The target was a rhodanese domain-containing protein from Bacteroidota.

Target sequence: MNHNPSHHSNSPDITAAELHERLKAGEKLSIIDVREPIEFHTHNVGGENIPLGKLTQEPDELPFDEGEEIILICQAGLRSRTAQQILQQNGYTHTRNLKGGLLALRRLGG

Starting nanobody (the binder), numbered sequentially along the chain: EVQLVESGGGVVQPGGSLRLSCVASRIIVSESIMAWYRQTPGNQRDWLATIRRRGTIRYADSVKGRFTVSRDNAKNTVYLQMNSLRPEDTALYYCRDLRLDYWGQGTLVTVSS

All structures and effects on binding described here were computed predictions, not measurements.

The first design made the replacements T56Y and R99K in the starting nanobody. Thr56, in CDR2, had only grazed the target's Glu66, while Arg99, in CDR3, had rested against its Pro63. The binder was now predicted to bind less readily. Tyr56 and Lys99 kept those same contacts, so the contacts did not explain the loss, and the starting sequence remained the template for the next design.

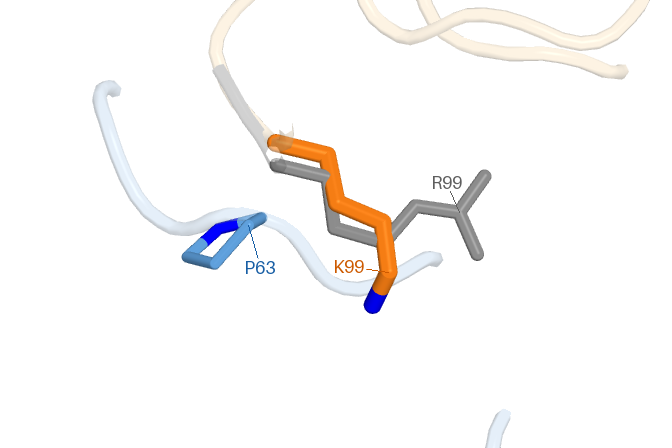
R99K beside the target's Pro63, with the old side chain gray, the new one orange and target residues blue. In every panel, a dashed line is a polar contact in that particular model; some don't hold up in repeat predictions, and the text doesn't count them.

Next came R53Y and R54F, both in CDR2. Arg53 had formed salt bridges with the target's Asp65 and Glu68 and a backbone hydrogen bond to Asp65, which Arg54 only brushed. Against the template, the computed outcome was negative for binding. Tyr53 kept the backbone bond but lost the salt bridges, and Phe54 added nothing. New bonds from the binder's Thr56 and Arg99 apparently could not make up for removing positive charge beside an acidic loop.

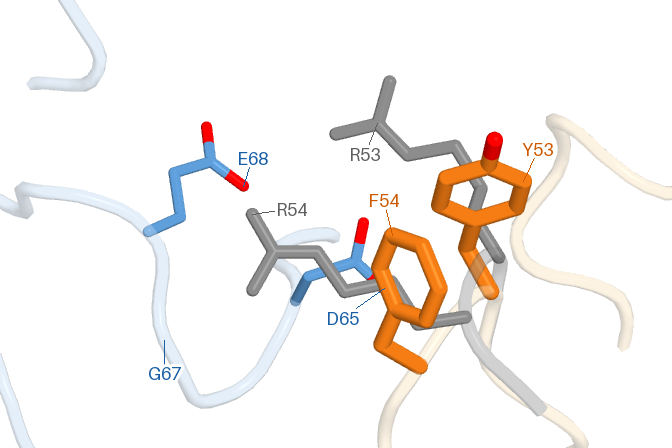
R53Y and R54F with the target's Asp65, Gly67 and Glu68.

L98Y replaced a CDR3 leucine that had nestled against the target's Glu61 and Pro63. Predicted affinity fell sharply, and the complex could no longer be modelled reliably. A rigid, polar ring was perhaps too large for the space that leucine filled.

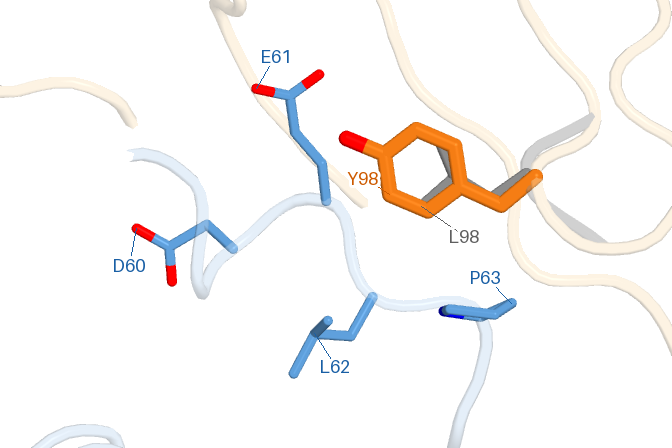
L98Y laid onto the template's pose, with the target's Asp60, Glu61, Leu62 and Pro63.

R52D and R96H were then tried together. Arg52, in CDR2, had hydrogen-bonded to the target's Tyr92 and to the backbone of Asp60, Leu62 and Phe64, while lying against Asp65. Arg96, in CDR3, had formed a salt bridge with the target's Glu61. The binder was expected to bind far less readily, and no dependable arrangement emerged. Aspartate brought negative charge toward an acidic surface, and histidine is usually uncharged, so either could have been responsible.

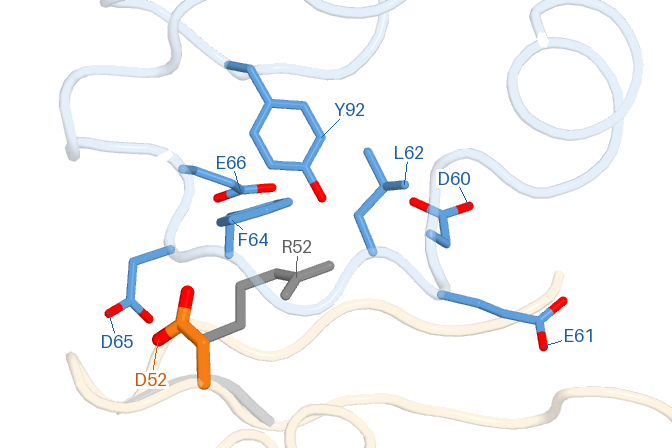
R52D laid onto the template's pose, with the target's Asp60 to Leu62, Phe64 to Glu66, and Tyr92.

Another design combined I33Q and R58I. Ile33, in CDR1, had leaned on the target's Pro63 and Phe64, and Arg58, in CDR2, had made salt bridges with its Asp60 and Glu66. The computed outcome was strongly negative, with the binder's placement left uncertain. Isoleucine cannot pair with carboxylates, and glutamine may have suited the nonpolar patch poorly, but their effects could not be separated.

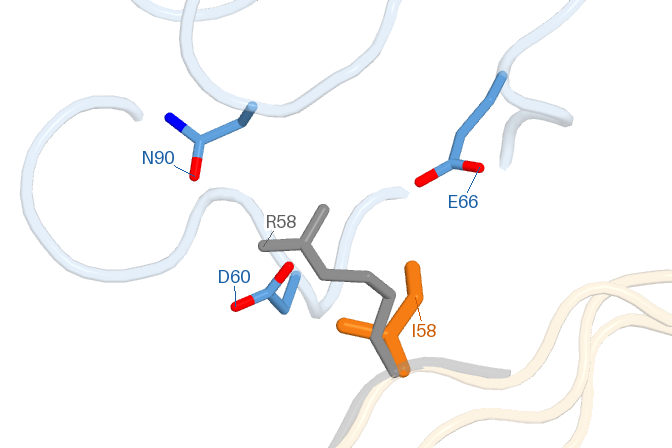
R58I laid onto the template's pose, with the target's Asp60, Glu66 and Asn90.

I33H changed only the isoleucine lying against the target's Pro63 and Phe64. Predicted affinity increased. His33 preserved those contacts, reached Asp65 and hydrogen-bonded to the backbone of Pro63. The binder's Arg54 also engaged Asp65 and its Arg99 paired with Glu48, although its Arg53 let go of Glu68. Histidine probably helped by offering both a flat surface for packing and a nitrogen for bonding. This design became the template.

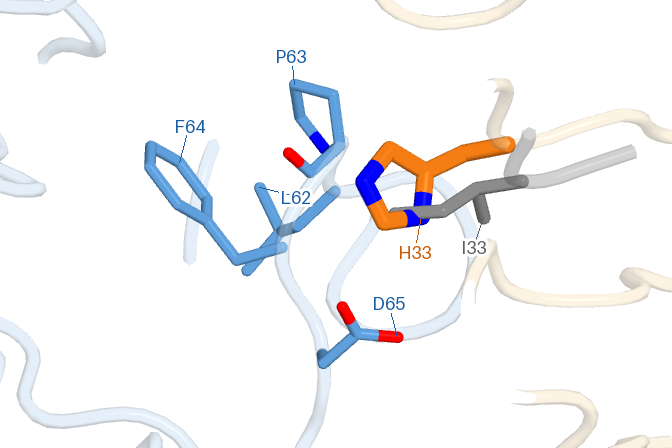
I33H with the target's Leu62, Pro63, Phe64 and Asp65.

R52L replaced the arginine that, in this template, touched the target's Asp65 and bonded to Tyr92 and the backbone of Leu62 and Phe64. The binder was predicted to bind much less readily, and its position became unreliable. Leucine's side chain has neither charge nor hydrogen-bond donors, so it presumably left those target groups without a partner.

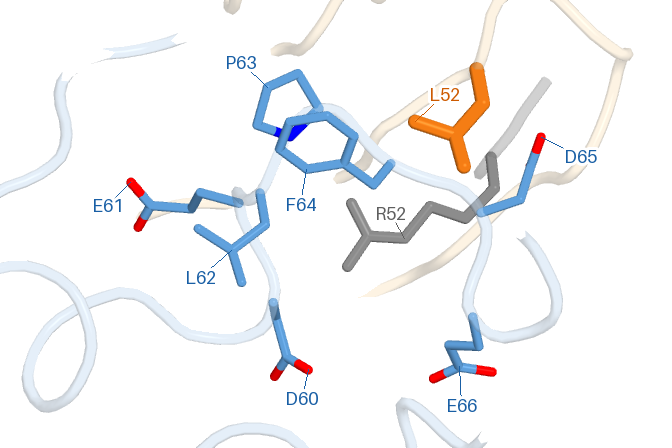
R52L with the target's stretch from Asp60 to Glu66.

In CDR3, L98F was paired with R99H. Leu98 had sat against the target's Glu61 and Pro63, while Arg99 had a salt bridge with Glu48 and both touched Pro63 and bonded to its backbone. The computed effect on binding was heavily unfavorable, and no convincing complex formed. As with tyrosine earlier, a ring at position 98 may have crowded the interface, though losing the charge at 99 could also have mattered.

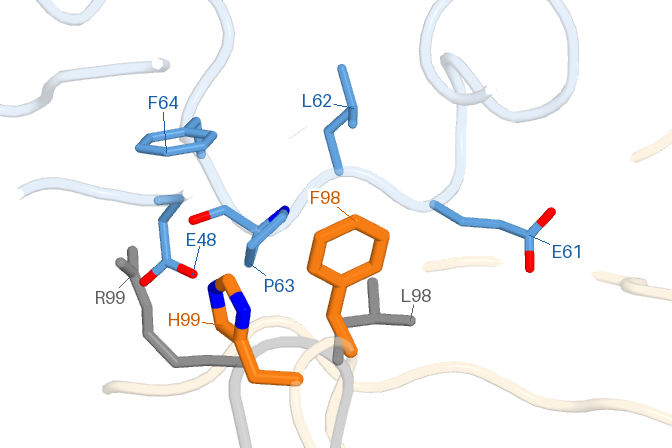
L98F and R99H laid onto the template's pose, with the target's Glu48 and Glu61 to Phe64.

H33V exchanged the histidine that bonded to the target's Pro63 backbone and covered Pro63, Phe64 and Asp65. Expected affinity dropped steeply. Val33 touched only Pro63. The binder's Arg54 lost its backbone bond and packing with Asp65, and the salt bridge to Glu66 passed from Arg58 to Arg52. Valine seemed too short to span the patch, and its side chain could not supply the hydrogen bond.

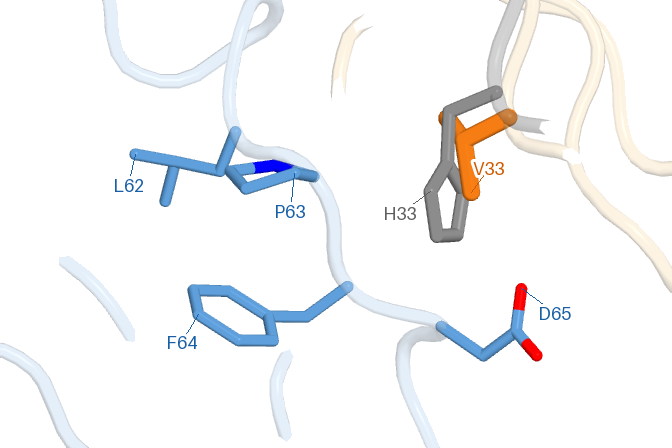
H33V with the target's Leu62, Pro63, Phe64 and Asp65.

R52I returned to the arginine bonded to the target's Tyr92 and the backbone of Leu62 and Phe64. The binder was again predicted to bind far less readily, with no trustworthy placement. Isoleucine fared as leucine had, suggesting that the trouble lay in the missing polar, charged tip more than in the side chain's branching.

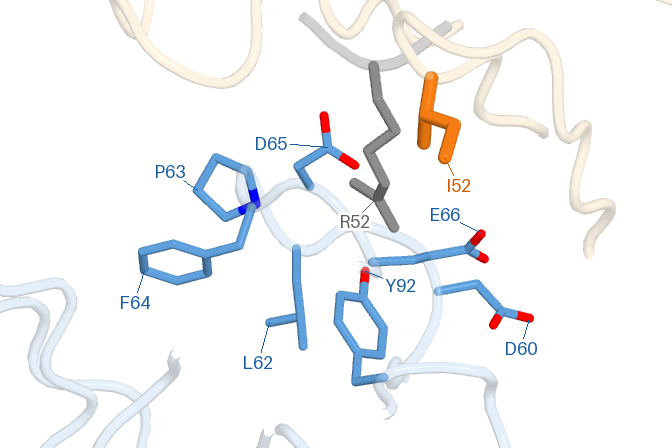
R52I with the target's Asp60, Leu62 to Glu66, and Tyr92.

The following design carried R52S and R54K. Besides altering Arg52 and its hydrogen bonds, it replaced Arg54, which held the target's Asp65 through packing, a salt bridge and a backbone bond. Compared with the template, the computed outcome was much poorer, and the complex was ill-defined. Serine was probably too short to reach arginine's partners, although a contribution from Lys54 could not be excluded.

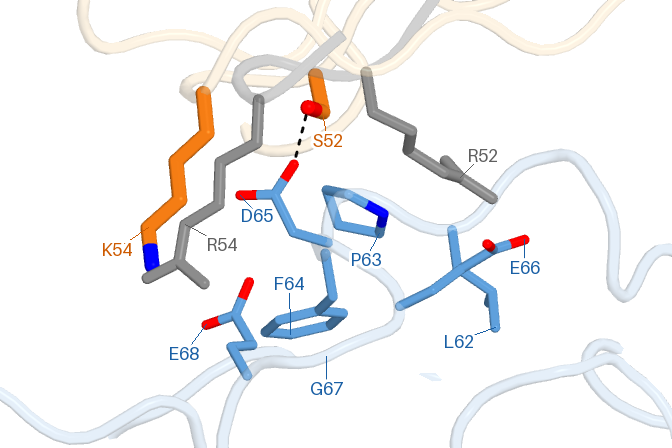
R52S and R54K with the target's stretch from Leu62 to Glu68.

R53F replaced an arginine that formed a salt bridge with the target's Asp65. Predicted affinity decreased. Phe53 made only glancing contact with Asp65. Together with the earlier design containing Tyr53, this suggested that an aromatic ring was a poor substitute for positive charge here.

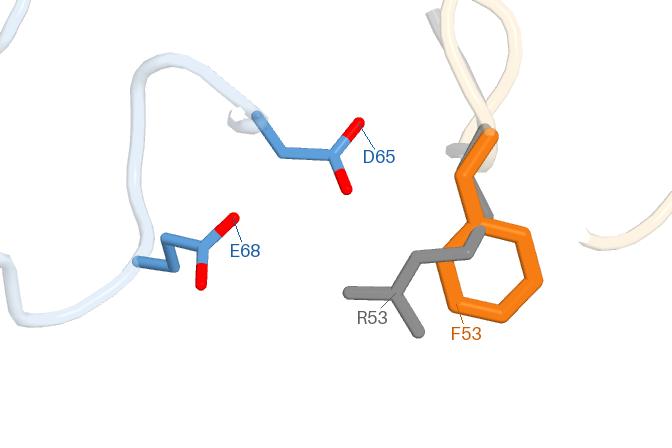
R53F with the target's Asp65 and Glu68.

R99K was then made alone, at the arginine that paired with the target's Glu48 and bonded to the backbone of Pro63. The binder was expected to bind about as before. Lys99 lost the backbone bond but kept the salt bridge and lay against both residues, so a long, positive side chain appeared sufficient. The template kept Arg99.

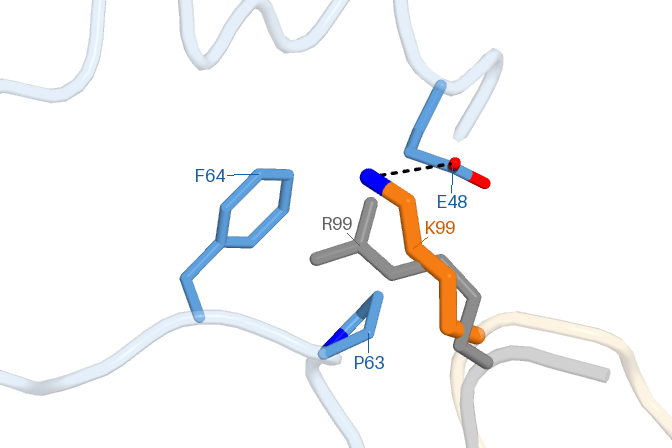
R99K with the target's Glu48, Pro63 and Phe64.

R52K came with I57L, also in CDR2. Arg52 had bonded to the target's Tyr92 and the backbone of Leu62 and Phe64, whereas Ile57 had no consistent target contact. The computed outcome was positive for binding. Lys52 retained those bonds and traded contact with Asp65 for a salt bridge to Glu66. The binder's Thr56 also bonded to Glu66, and its Arg58 settled against Asp60. Unlike the other residues tried at 52, lysine preserved reach and positive charge. Leu57 stayed clear of the target but might have influenced the loop, so neither replacement could take sole credit. Both entered the template.

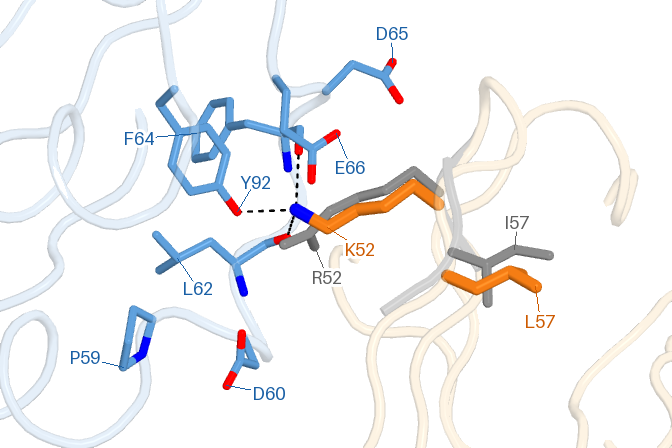
R52K and I57L with the target's Pro59, Asp60, Leu62, Phe64 to Glu66, and Tyr92.

T50Q lengthened a CDR2 residue that had hydrogen-bonded to the backbone of the target's Asp60. Predicted affinity declined greatly. Gln50 bonded to the backbone of Leu62 instead. Although the binder's Arg58 gained packing with Glu66, Lys52 lost its salt bridge there, Leu98 left Glu61 and Arg99 no longer rested on Pro63. The longer side chain may have shifted the fit across the interface.

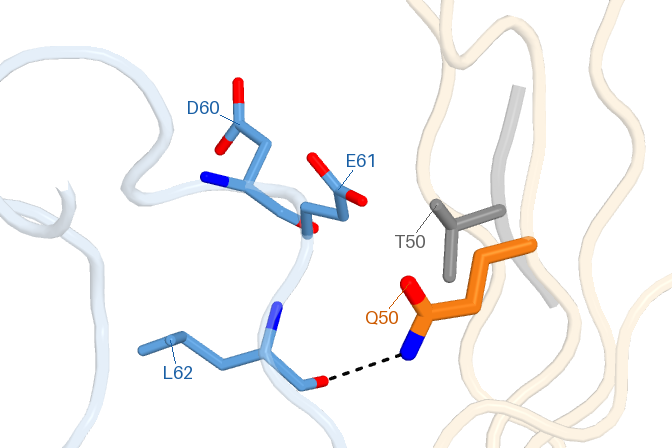
T50Q with the target's Asp60, Glu61 and Leu62.

T56S removed a methyl group from the threonine that touched and hydrogen-bonded to the target's Glu66. The binder was now predicted to bind more readily. Ser56 kept the hydrogen bond without the packing, and the binder's Lys52 lost its salt bridge to Glu66. These contacts did not account for the gain, though a smaller residue might have fitted more easily. Ser56 was carried into the template.

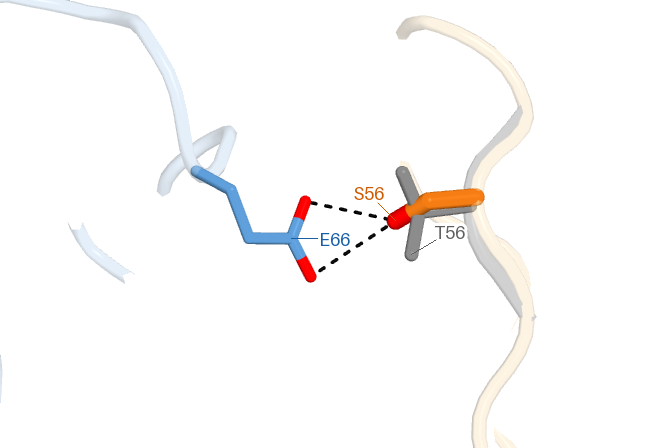
T56S with the target's Glu66.

H33I and S56I were combined next. His33 had bonded to the target's Pro63 backbone and touched Pro63, Phe64 and Asp65, while Ser56 had bonded to Glu66. The computed outcome was strongly negative for binding. Both isoleucines made contact, at Pro63 and Phe64 and at Glu66 respectively, but neither hydrogen bond survived. The binder's Thr50, Lys52 and Arg54 also lost bonds involving backbone atoms, despite new salt bridges from Lys52 and Arg99. Nonpolar contact seemed unable to replace this network, though the blame could not be divided.

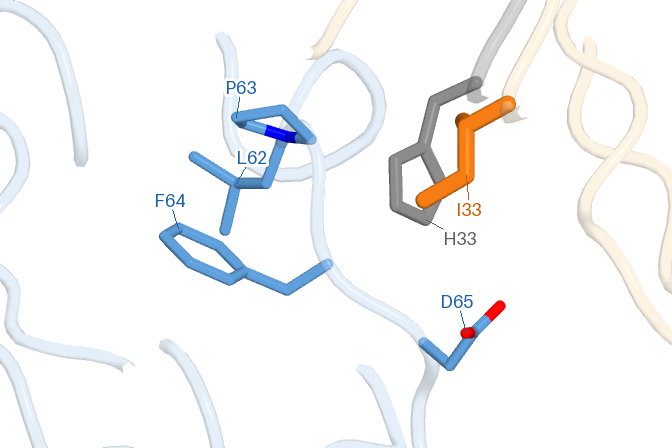
H33I with the target's Leu62, Pro63, Phe64 and Asp65.

R99K was repeated on the newer template, where Arg99 still engaged the target's Glu48 and Pro63. Predicted affinity was essentially maintained. Lysine again kept the salt bridge and packing without the backbone bond, and Arg99 stayed in the template. This tolerance hinted that T56Y had caused the first design's loss, although that template differed.

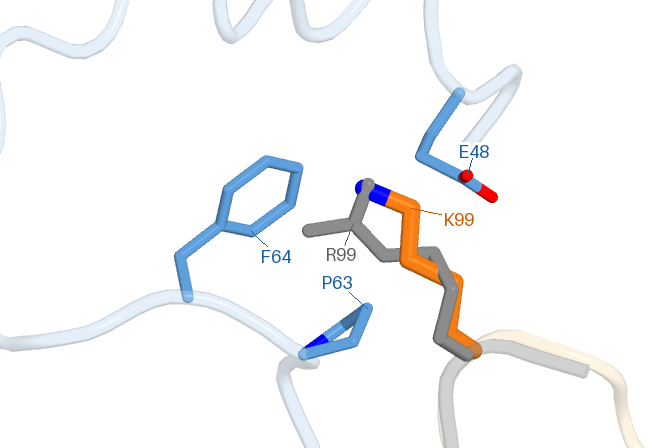
R99K with the target's Glu48, Pro63 and Phe64.

R54Y replaced an arginine that lay against the target's Asp65 and bonded to it through the binder's backbone. The binder was expected to bind less readily. Tyr54 kept both contacts, and Arg53 and Arg58 gained contacts with the target's Glu68 and Glu66, but the binder's Leu98 slipped off Pro63. That slip, or the reduced positive charge near the acidic loop, might explain the result.

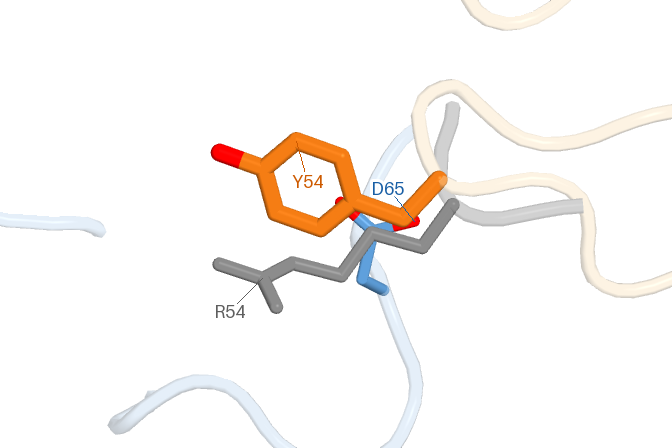
R54Y with the target's Asp65.

The best design overall carried I33H, R52K, T56S and I57L, and was predicted to bind far better than the starting nanobody, with a confidently modelled interface.

Final sequence: EVQLVESGGGVVQPGGSLRLSCVASRIIVSESHMAWYRQTPGNQRDWLATIKRRGSLRYADSVKGRFTVSRDNAKNTVYLQMNSLRPEDTALYYCRDLRLDYWGQGTLVTVSS

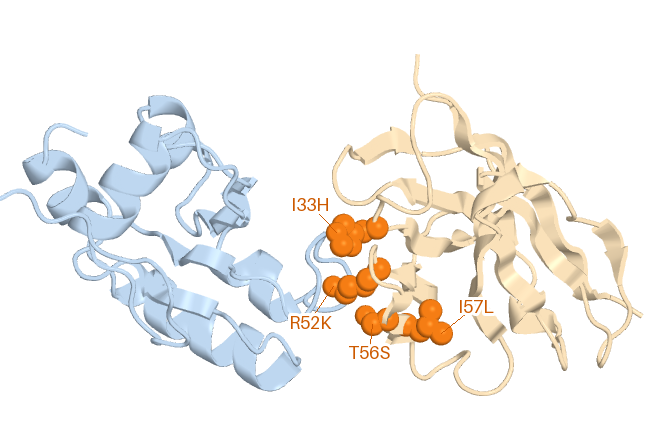
The final complex, with the target pale blue, the binder pale orange and side chains that differ from the start as orange spheres.

The predictions favored a binder that met the target's acidic loop, from Asp60 to Glu66, with positive charges and well-placed hydrogen bonds. Binder position 52 needed a long, positive side chain reaching Tyr92 and the backbone of Leu62 and Phe64, a role filled by lysine in the best design. Histidine was preferred at 33, where it could both cover Pro63 and Phe64 and bond to the backbone. Small hydroxyl-bearing residues suited 50 and 56, facing the Asp60 backbone and Glu66, and leucine suited 98, beside Glu61 and Pro63.

Arginine was favored at 53 and 54, near Asp65, while either arginine or lysine served at 99, opposite Glu48. The binder's Arg58 and Arg96 paired with Asp60, Glu66 and Glu61, but were never changed alone, and its framework residues Tyr37 and Trp47 met Glu61 and were never varied. The predictions argued against short, acidic or nonpolar residues at 52, valine or isoleucine at 33, glutamine at 50, aromatic rings at 53, 54 and 98, and, less certainly, bulky side chains at 56.